Target, a bacterial ABC transporter substrate-binding protein: MRTFVDQLDRELTIENPPKRIVSLVPSQTELLVDLQLENAICGVTKFCVHPPDLKKQKQVVGGTKQVNADKIAELGPDIILCNKEENTPEIVYELEKIAPVHVSDIKTIDDSLELIREYGEIFETREKASEIVRDIDDQRKDFLKFMEGKPE

Starting minibinder: DSESEVEKEILELIEKLKKMAEVVEKTLDEELFKEYEKEFYKLVSLIKKNPQVFQTKSRNFFRAYRGFKKVYELIEKQ

Modelled complex:
């Protein structure tokens, strides 16, 4: 049994690496694919456009501000992935009745890197997650040095 | 839907920057470079406002950055 704290300081308990993921945020769905977790995704939103065929292969369970909780429950997820800007507290409350819910809150690039690391821990894809984060950090360091003294 | 629209806008701007880079690199025209530079800083501003893009599109951004840096240094040499 493992306990995680999401980006809203909410606790969630996960017994095993999740194998049935409902992802309600398009950018996070793409991240799951980059982490080689596509086969674990069972539900997405209609705004999932990348990779192009994913929406055709997975159950569509709603849009940005509305979700079909009954459809989500029928899928039997062991985790549901949300975002503060995309998913209302009311939606999160209802979804918590179905499975553990992780809510992201991305305001900076560091928050995005933190999310990648957290998914690496939750889904036990640490090596790939670290690879992605390191690549971003290395290039960001060069970029910031280049931008010194330039307009923001 | 709004997240997808911003991501689409960013990717379209990156593609535009790629084409501008090719033109400026060949001509070294300083007026065309000023427009290219303006568009590049527009991309930087969009990325700062939408950091979730770095979850999956950082490589696209950094490719655009490297293209800009290359052209910037060519213009500085002349």
């Amino acid at each position: 049994m493992r306990t995680f704290v999401d980006q809203l300081d909410r606790e969630l308990t996960i017994e095993n690496p999740p194998k049935r993921i409902v992802s309600l945020v398009p950018s996070q769905t793409e991240l799951l694919v980059d982490l080689q977790l596509e086969n674990a995704i069972c539900g997405v939103t209609k705004f999932c456009v990348h990779p192009p065929d994913l929406k055709k292969q997975k159950q569509v369970v709603g849009g940005t501000k509305q979700v079909n909780a009954d459809k989500i429950a029928e899928l039997g997820p062991d985790i549901i992935l949300c975002n503060k800007e995309e998913n209302t507290p009311e939606i999160v409350y209802e979804l918590e009745k179905i499975a553990p819910v992780h809510v992201s809150d991305i305001k900076t690039i560091d928050d995005s890197l933190e999310l990648i690391r957290e998914y690496g821990e939750i889904f036990e894809t640490r090596e790939k997650a670290s690879e992605i984060v390191r690549d971003i950090d290395d290039q960001r360091k060069d970029f910031l040095k280049f931008m010194e003294g330039k307009p923001e | 839907d709004s997240e997808s629209e911003v991501e689409k806008e960013i990717l379209e701007l990156i593609e535009k920057l790629k084409k501008m880079a090719e033109v400026v690199e060949k001509t070294l025209d300083e007026e065309l470079f000023k427009e290219y530079e303006k568009e590049f800083y527009k991309l930087v501003s969009l990325i700062k406002k939408n950091p979730q893009v770095f979850q999956t599109k950082s490589r696209n951004f950094f490719r655009a950055y490297r293209g800009f840096k290359k052209v910037y240094e060519l213009i500085e040499k002349q």

The site is largely helical. The target's I109, I136, F143, F146 and M147 form a hydrophobic stretch, with charged residues such as E30 and D142 alongside. The binder covers it mainly with helices 2 to 4. All structures and changes in binding here are predicted, not measured. Each step edits the incumbent, the best design so far.

## Step 1: F62L

The binder's F62, in helix 4, rests against the target's Q139 and R140. The F62L variant is predicted to be a weaker binder than the incumbent, which stays. No reliable complex emerges, so leucine's contacts are unknown. A flat ring may cover these long side chains better.

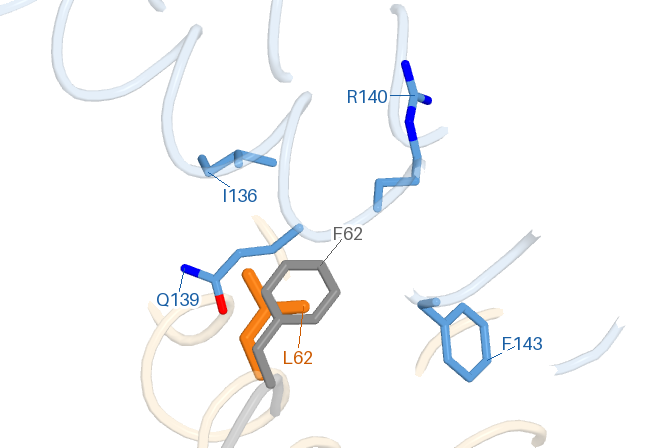
F62L near the target's I136, Q139, R140 and F143, with the old side chain gray, the new one orange and target residues blue. Dashes in these pictures mark polar contacts in a single prediction; the description keeps to bonds found in a majority of the models.

## Step 2: F54Y

The binder's F54, in helix 3, touches the target's I109 and I136. With F54Y adopted, the binder is expected to hold the target more loosely, so F54 stays. Tyrosine keeps I109 but loses I136, perhaps because its hydroxyl fits poorly between hydrocarbon side chains.

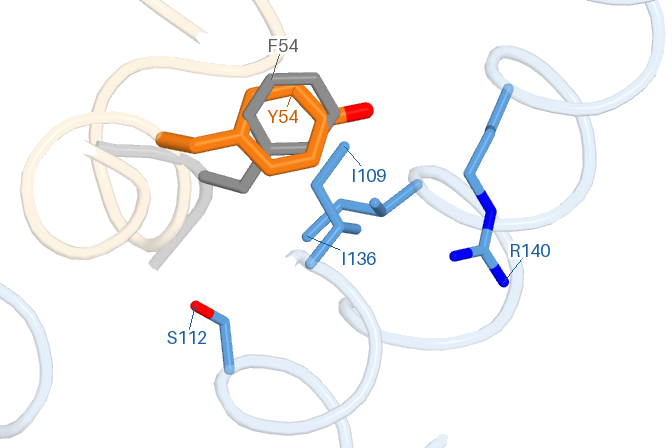
F54Y beside the target's I109, S112, I136 and R140.

## Step 3: E3F

The binder's E3, in helix 1, hydrogen-bonds to the target's S27 but lies near the like-charged E86. What E3F does to predicted binding is leave it about as is, and the edit is dropped. The ring meets the target's V25 and E86. New packing and relief of repulsion may just offset the lost hydrogen bonding.

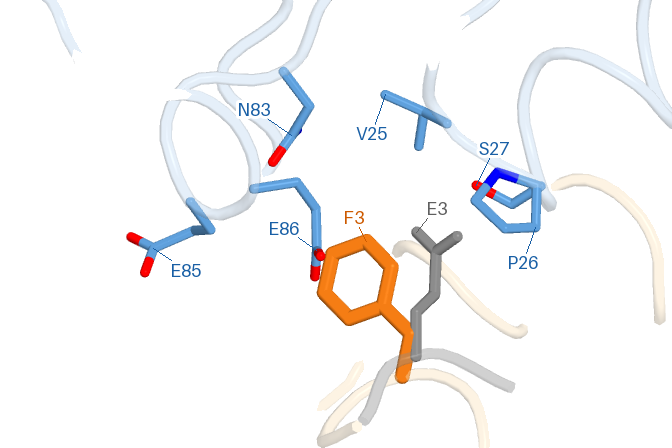
E3F near the target's V25, S27 and E86.

## Step 4: Y65L

The binder's Y65, in helix 4, hydrogen-bonds to the target's D142 and lies against F143 and F146. Grafting Y65L onto the incumbent loosens its modelled grip, so Y65 stays. Leucine reaches only F143, and the binder's K69 loses its salt bridge to D142. Tyrosine probably suits this spot by serving polar and aromatic neighbours at once.

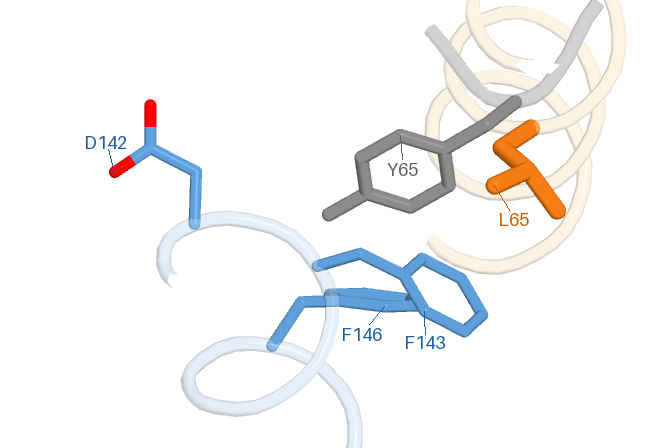
Y65L facing the target's D142, F143 and F146.

## Step 5: S4K

The binder's S4, in helix 1, has no lasting contact with the target. S4K improves predicted binding and joins the incumbent. Lysine lies against the target's F47 and V49, which suggests that its long hydrocarbon stem supplies packing beyond serine's reach.

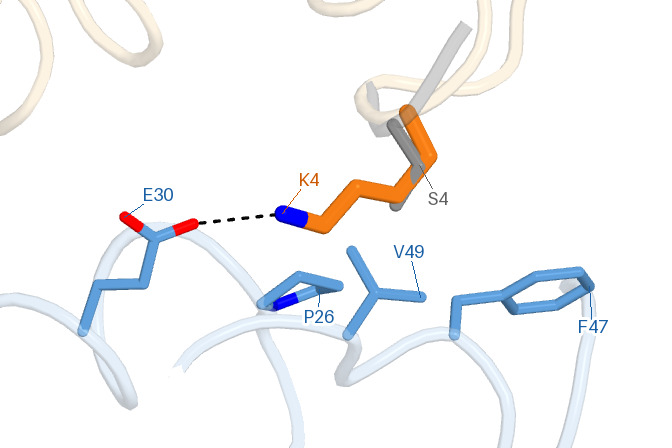
S4K near the target's P26, E30, F47 and V49.

## Step 6: K48R

The binder's K48, in helix 2, forms a salt bridge with the target's E152. The K48R variant is computed to be a weaker binder than the incumbent and is set aside. Arginine only grazes the target's F143 and E152. Keeping a charge does not guarantee keeping a salt bridge, and that loss may matter in this pose.

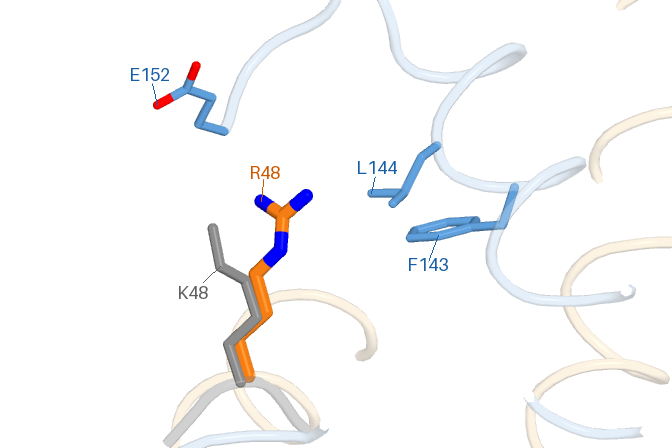
K48R near the target's F143, L144 and E152.

## Step 7: T56K

The binder's T56, in helix 3, hydrogen-bonds to the target's E30 and touches L31. Once T56K is in place, the binder is predicted to bind much as before, and the incumbent stands. Lysine finds no stable partner, and the pose shifts. The binder's R59 gains a salt bridge to the target's D34, possibly compensating for the lost contacts.

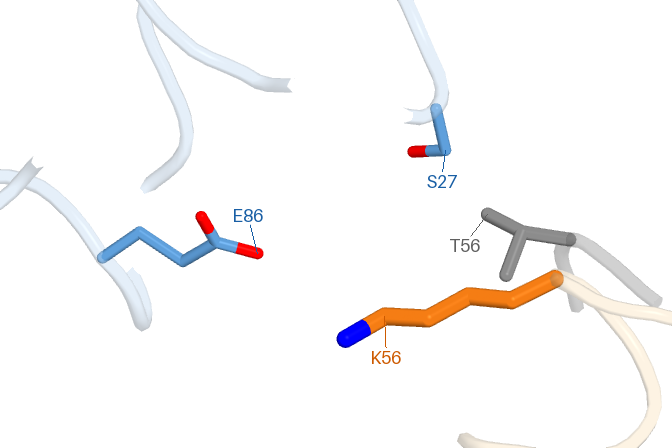
T56K with the target's S27 and E86, the old binder overlaid on the new pose.

## Step 8: F40Y, F54L and T56K

The binder's F40, in helix 2, touches the target's F143, while F54 meets I109 and I136, and T56 meets E30 and L31. What these edits together do to predicted binding is weaken it greatly, and none is kept. The complex cannot be placed with confidence. Given step 2, losing the F54 ring is a plausible cause, but this combination cannot assign blame.

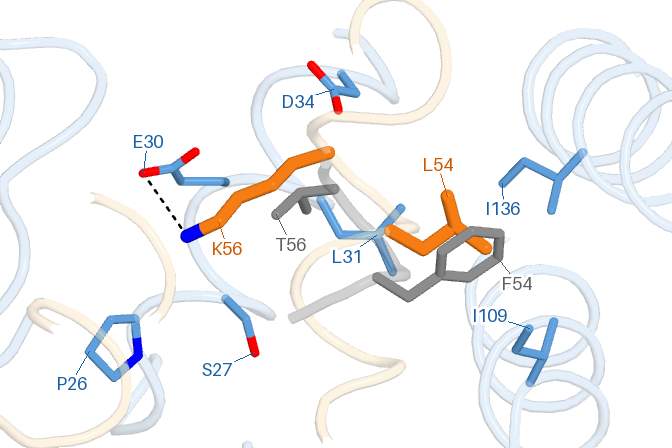
T56K and F54L near the target's E30, L31, I109 and I136.

## Step 9: Q55G

In the incumbent, Q55 of helix 3 hydrogen-bonds to the target's S112 and touches L31 and I116. Grafting on Q55G loosens the predicted grip, so the edit is not taken. Glycine retains only a backbone hydrogen bond to S112, and the lost side-chain contacts probably go uncompensated here.

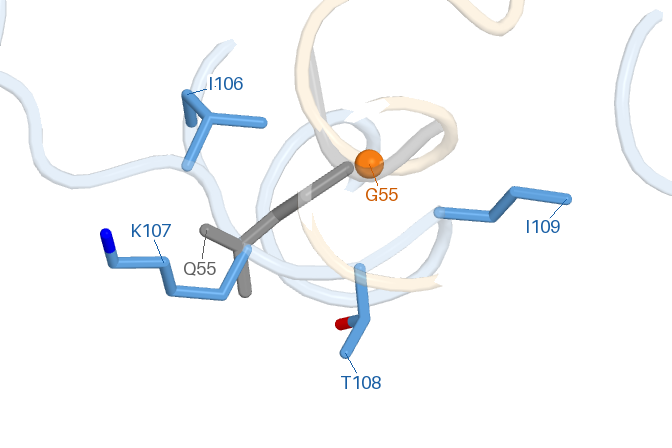
Q55G near the target's I106, K107, T108 and I109, the old binder overlaid on the new pose.

## Step 10: K4D, F62V and Y65W

The binder's K4 touches the target's F47 and V49, F62 covers Q139 and R140, and Y65 engages D142, F143 and F146. The combination sharply weakens predicted binding and is discarded. There is no trustworthy pose to inspect. All three positions have already proved sensitive, so any or all could be responsible.

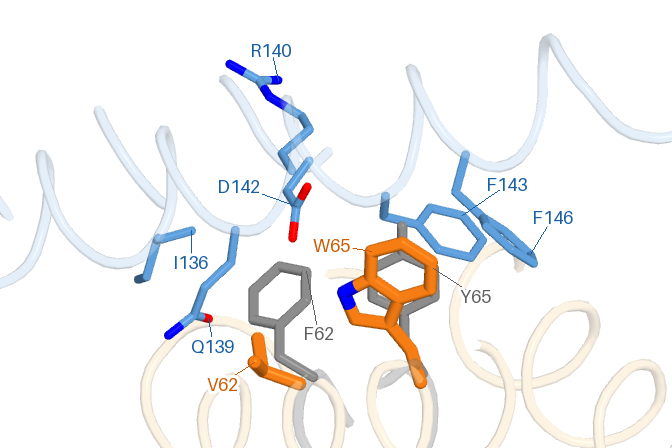
Y65W and F62V beside the target's Q139, R140, D142, F143 and F146.

## Step 11: Q52R, Q55G and N60K

The binder's Q52, in helix 3, touches the target's I106, and Q55 engages L31, S112 and I116. N60, in helix 4, has no regular partner. This variant is predicted to be a stronger binder than the incumbent and replaces it, with all three edits carried forward.

The pose shifts. R52 forms a salt bridge with the target's E85 and lies against K107, K60 pairs with the target's E30, and G55 keeps a backbone hydrogen bond to S112. Since Q55G alone was unfavorable, the new charge pairs may outweigh its cost, or glycine may suit the shifted pose. The step does not separate these effects.

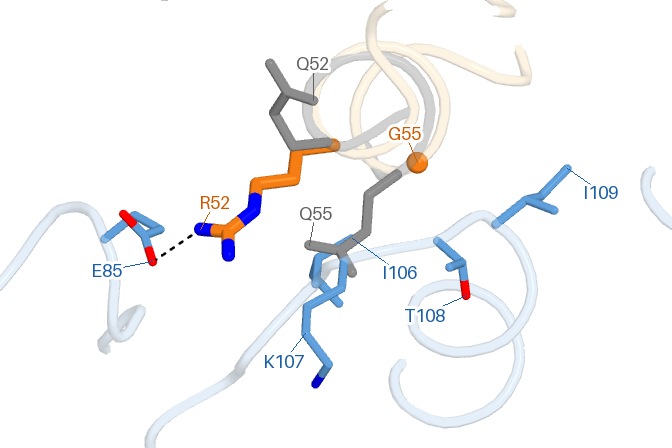
Q55G and Q52R near the target's E85, I106, K107 and I109, the old binder overlaid on the new pose.

## Step 12: F40Y

The binder's F40 now only brushes the target's F143 and M147. With F40Y adopted, the binder is expected to bind about as before, so F40 remains. Tyrosine settles against M147. The position seems peripheral enough in this pose to tolerate a hydroxyl.

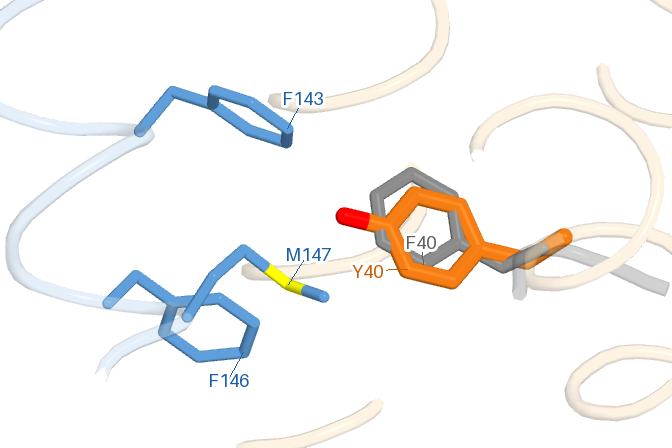
F40Y near the target's F143, F146 and M147.

## Step 13: K48R

The binder's K48 still pairs with the target's E152, and the edit from step 6 returns on the new incumbent. What K48R does to computed binding this time is leave it essentially as is, and lysine stays. Arginine touches E152 without a salt bridge. That bridge may matter less in the shifted pose.

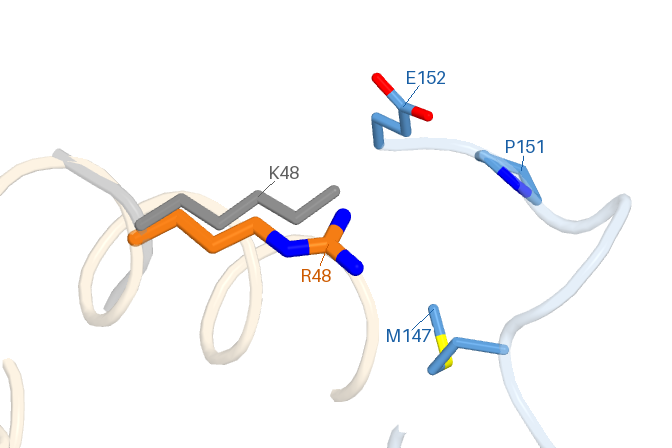
K48R near the target's M147, P151 and E152.

## Step 14: R52N

The binder's R52 bridges to the target's E85 and leans on K107. Grafting R52N onto the incumbent greatly loosens its predicted grip, so arginine stays. Asparagine makes no steady contact, and the binder's R59 loses packing with the target's D34 and I136. A short, neutral side chain cannot replace the charge pair, which suggests that R52 anchors this pose.

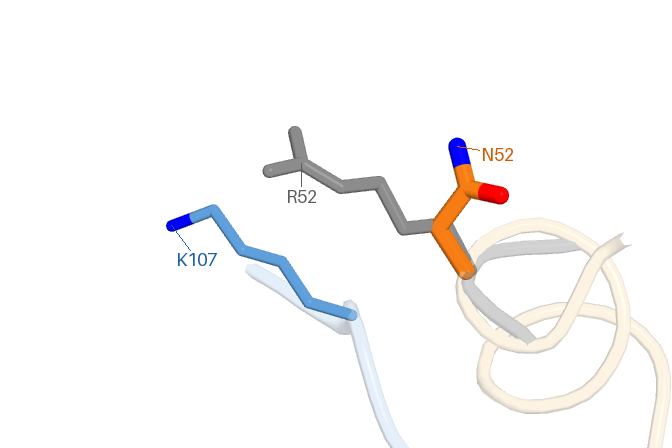
R52N with the target's K107, the old binder overlaid on the new pose.

## Step 15: F62V

The binder's F62 now spans the target's I109, Q139, R140 and F143. F62V severely weakens predicted binding and is rejected. Valine touches the target's I136 and Q139 but misses I109, R140 and F143. Together with step 1, this suggests that hydrophobicity alone is insufficient and the ring's breadth matters.

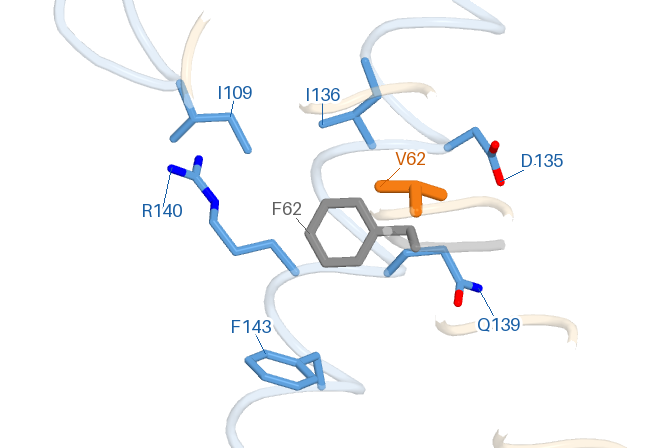
F62V among the target's I109, I136, Q139, R140 and F143.

## Step 16: S58P

The binder's S58, at the start of helix 4, touches the target's I109. The S58P variant is predicted to be a stronger binder than the incumbent and takes its place. Proline touches the same residue, so new partners do not explain the gain. It may stiffen the start of the helix while offering I109 a less polar surface.

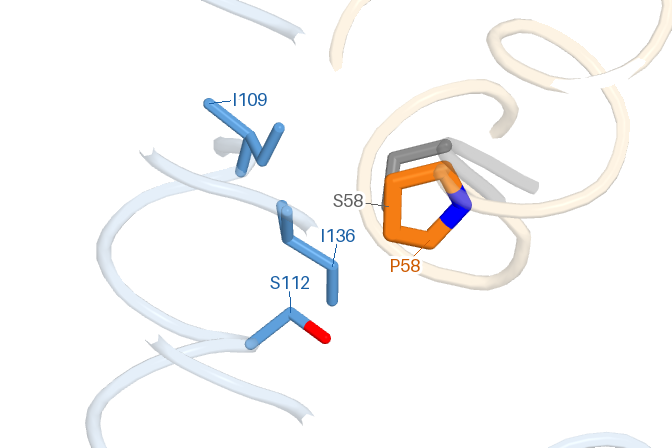
S58P beside the target's I109, S112 and I136.

## The resulting design

The best design overall carries S4K, Q52R, Q55G, S58P and N60K. It is predicted to bind far better than the start, with a confidently modelled interface.

Final sequence: DSEKEVEKEILELIEKLKKMAEVVEKTLDEELFKEYEKEFYKLVSLIKKNPRVFGTKPRKFFRAYRGFKKVYELIEKQ

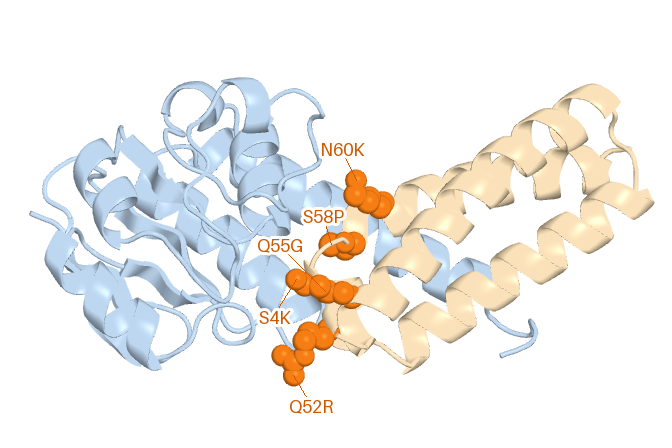
The whole final complex, with the target pale blue, the binder pale orange and side chains that differ from the start as orange spheres.

## What this target wants

The predictions favor an aromatic core: F54 against the target's I109, F62 reaching from I109 to F143, and Y65 covering F143 and F146 while hydrogen-bonding to D142. The binder's F61, F68 and Y72 extend this surface, though they go untested. Proline is favored at binder position 58.

Around the core, the predictions favor long, positive side chains facing target carboxylates. The binder's R52, paired with E85, has the clearest support. K57 and K60 pair with E30, R59 with D34 and D135, and K69 with D142, but none is tested alone. K4 helps when introduced, although it is not among the final contacts.

The changes to avoid are smaller aliphatic residues at binder positions 62 and 65, a hydroxyl on the ring at 54, and a short neutral residue at 52. Glycine at 55 is favored only in company with R52 and K60.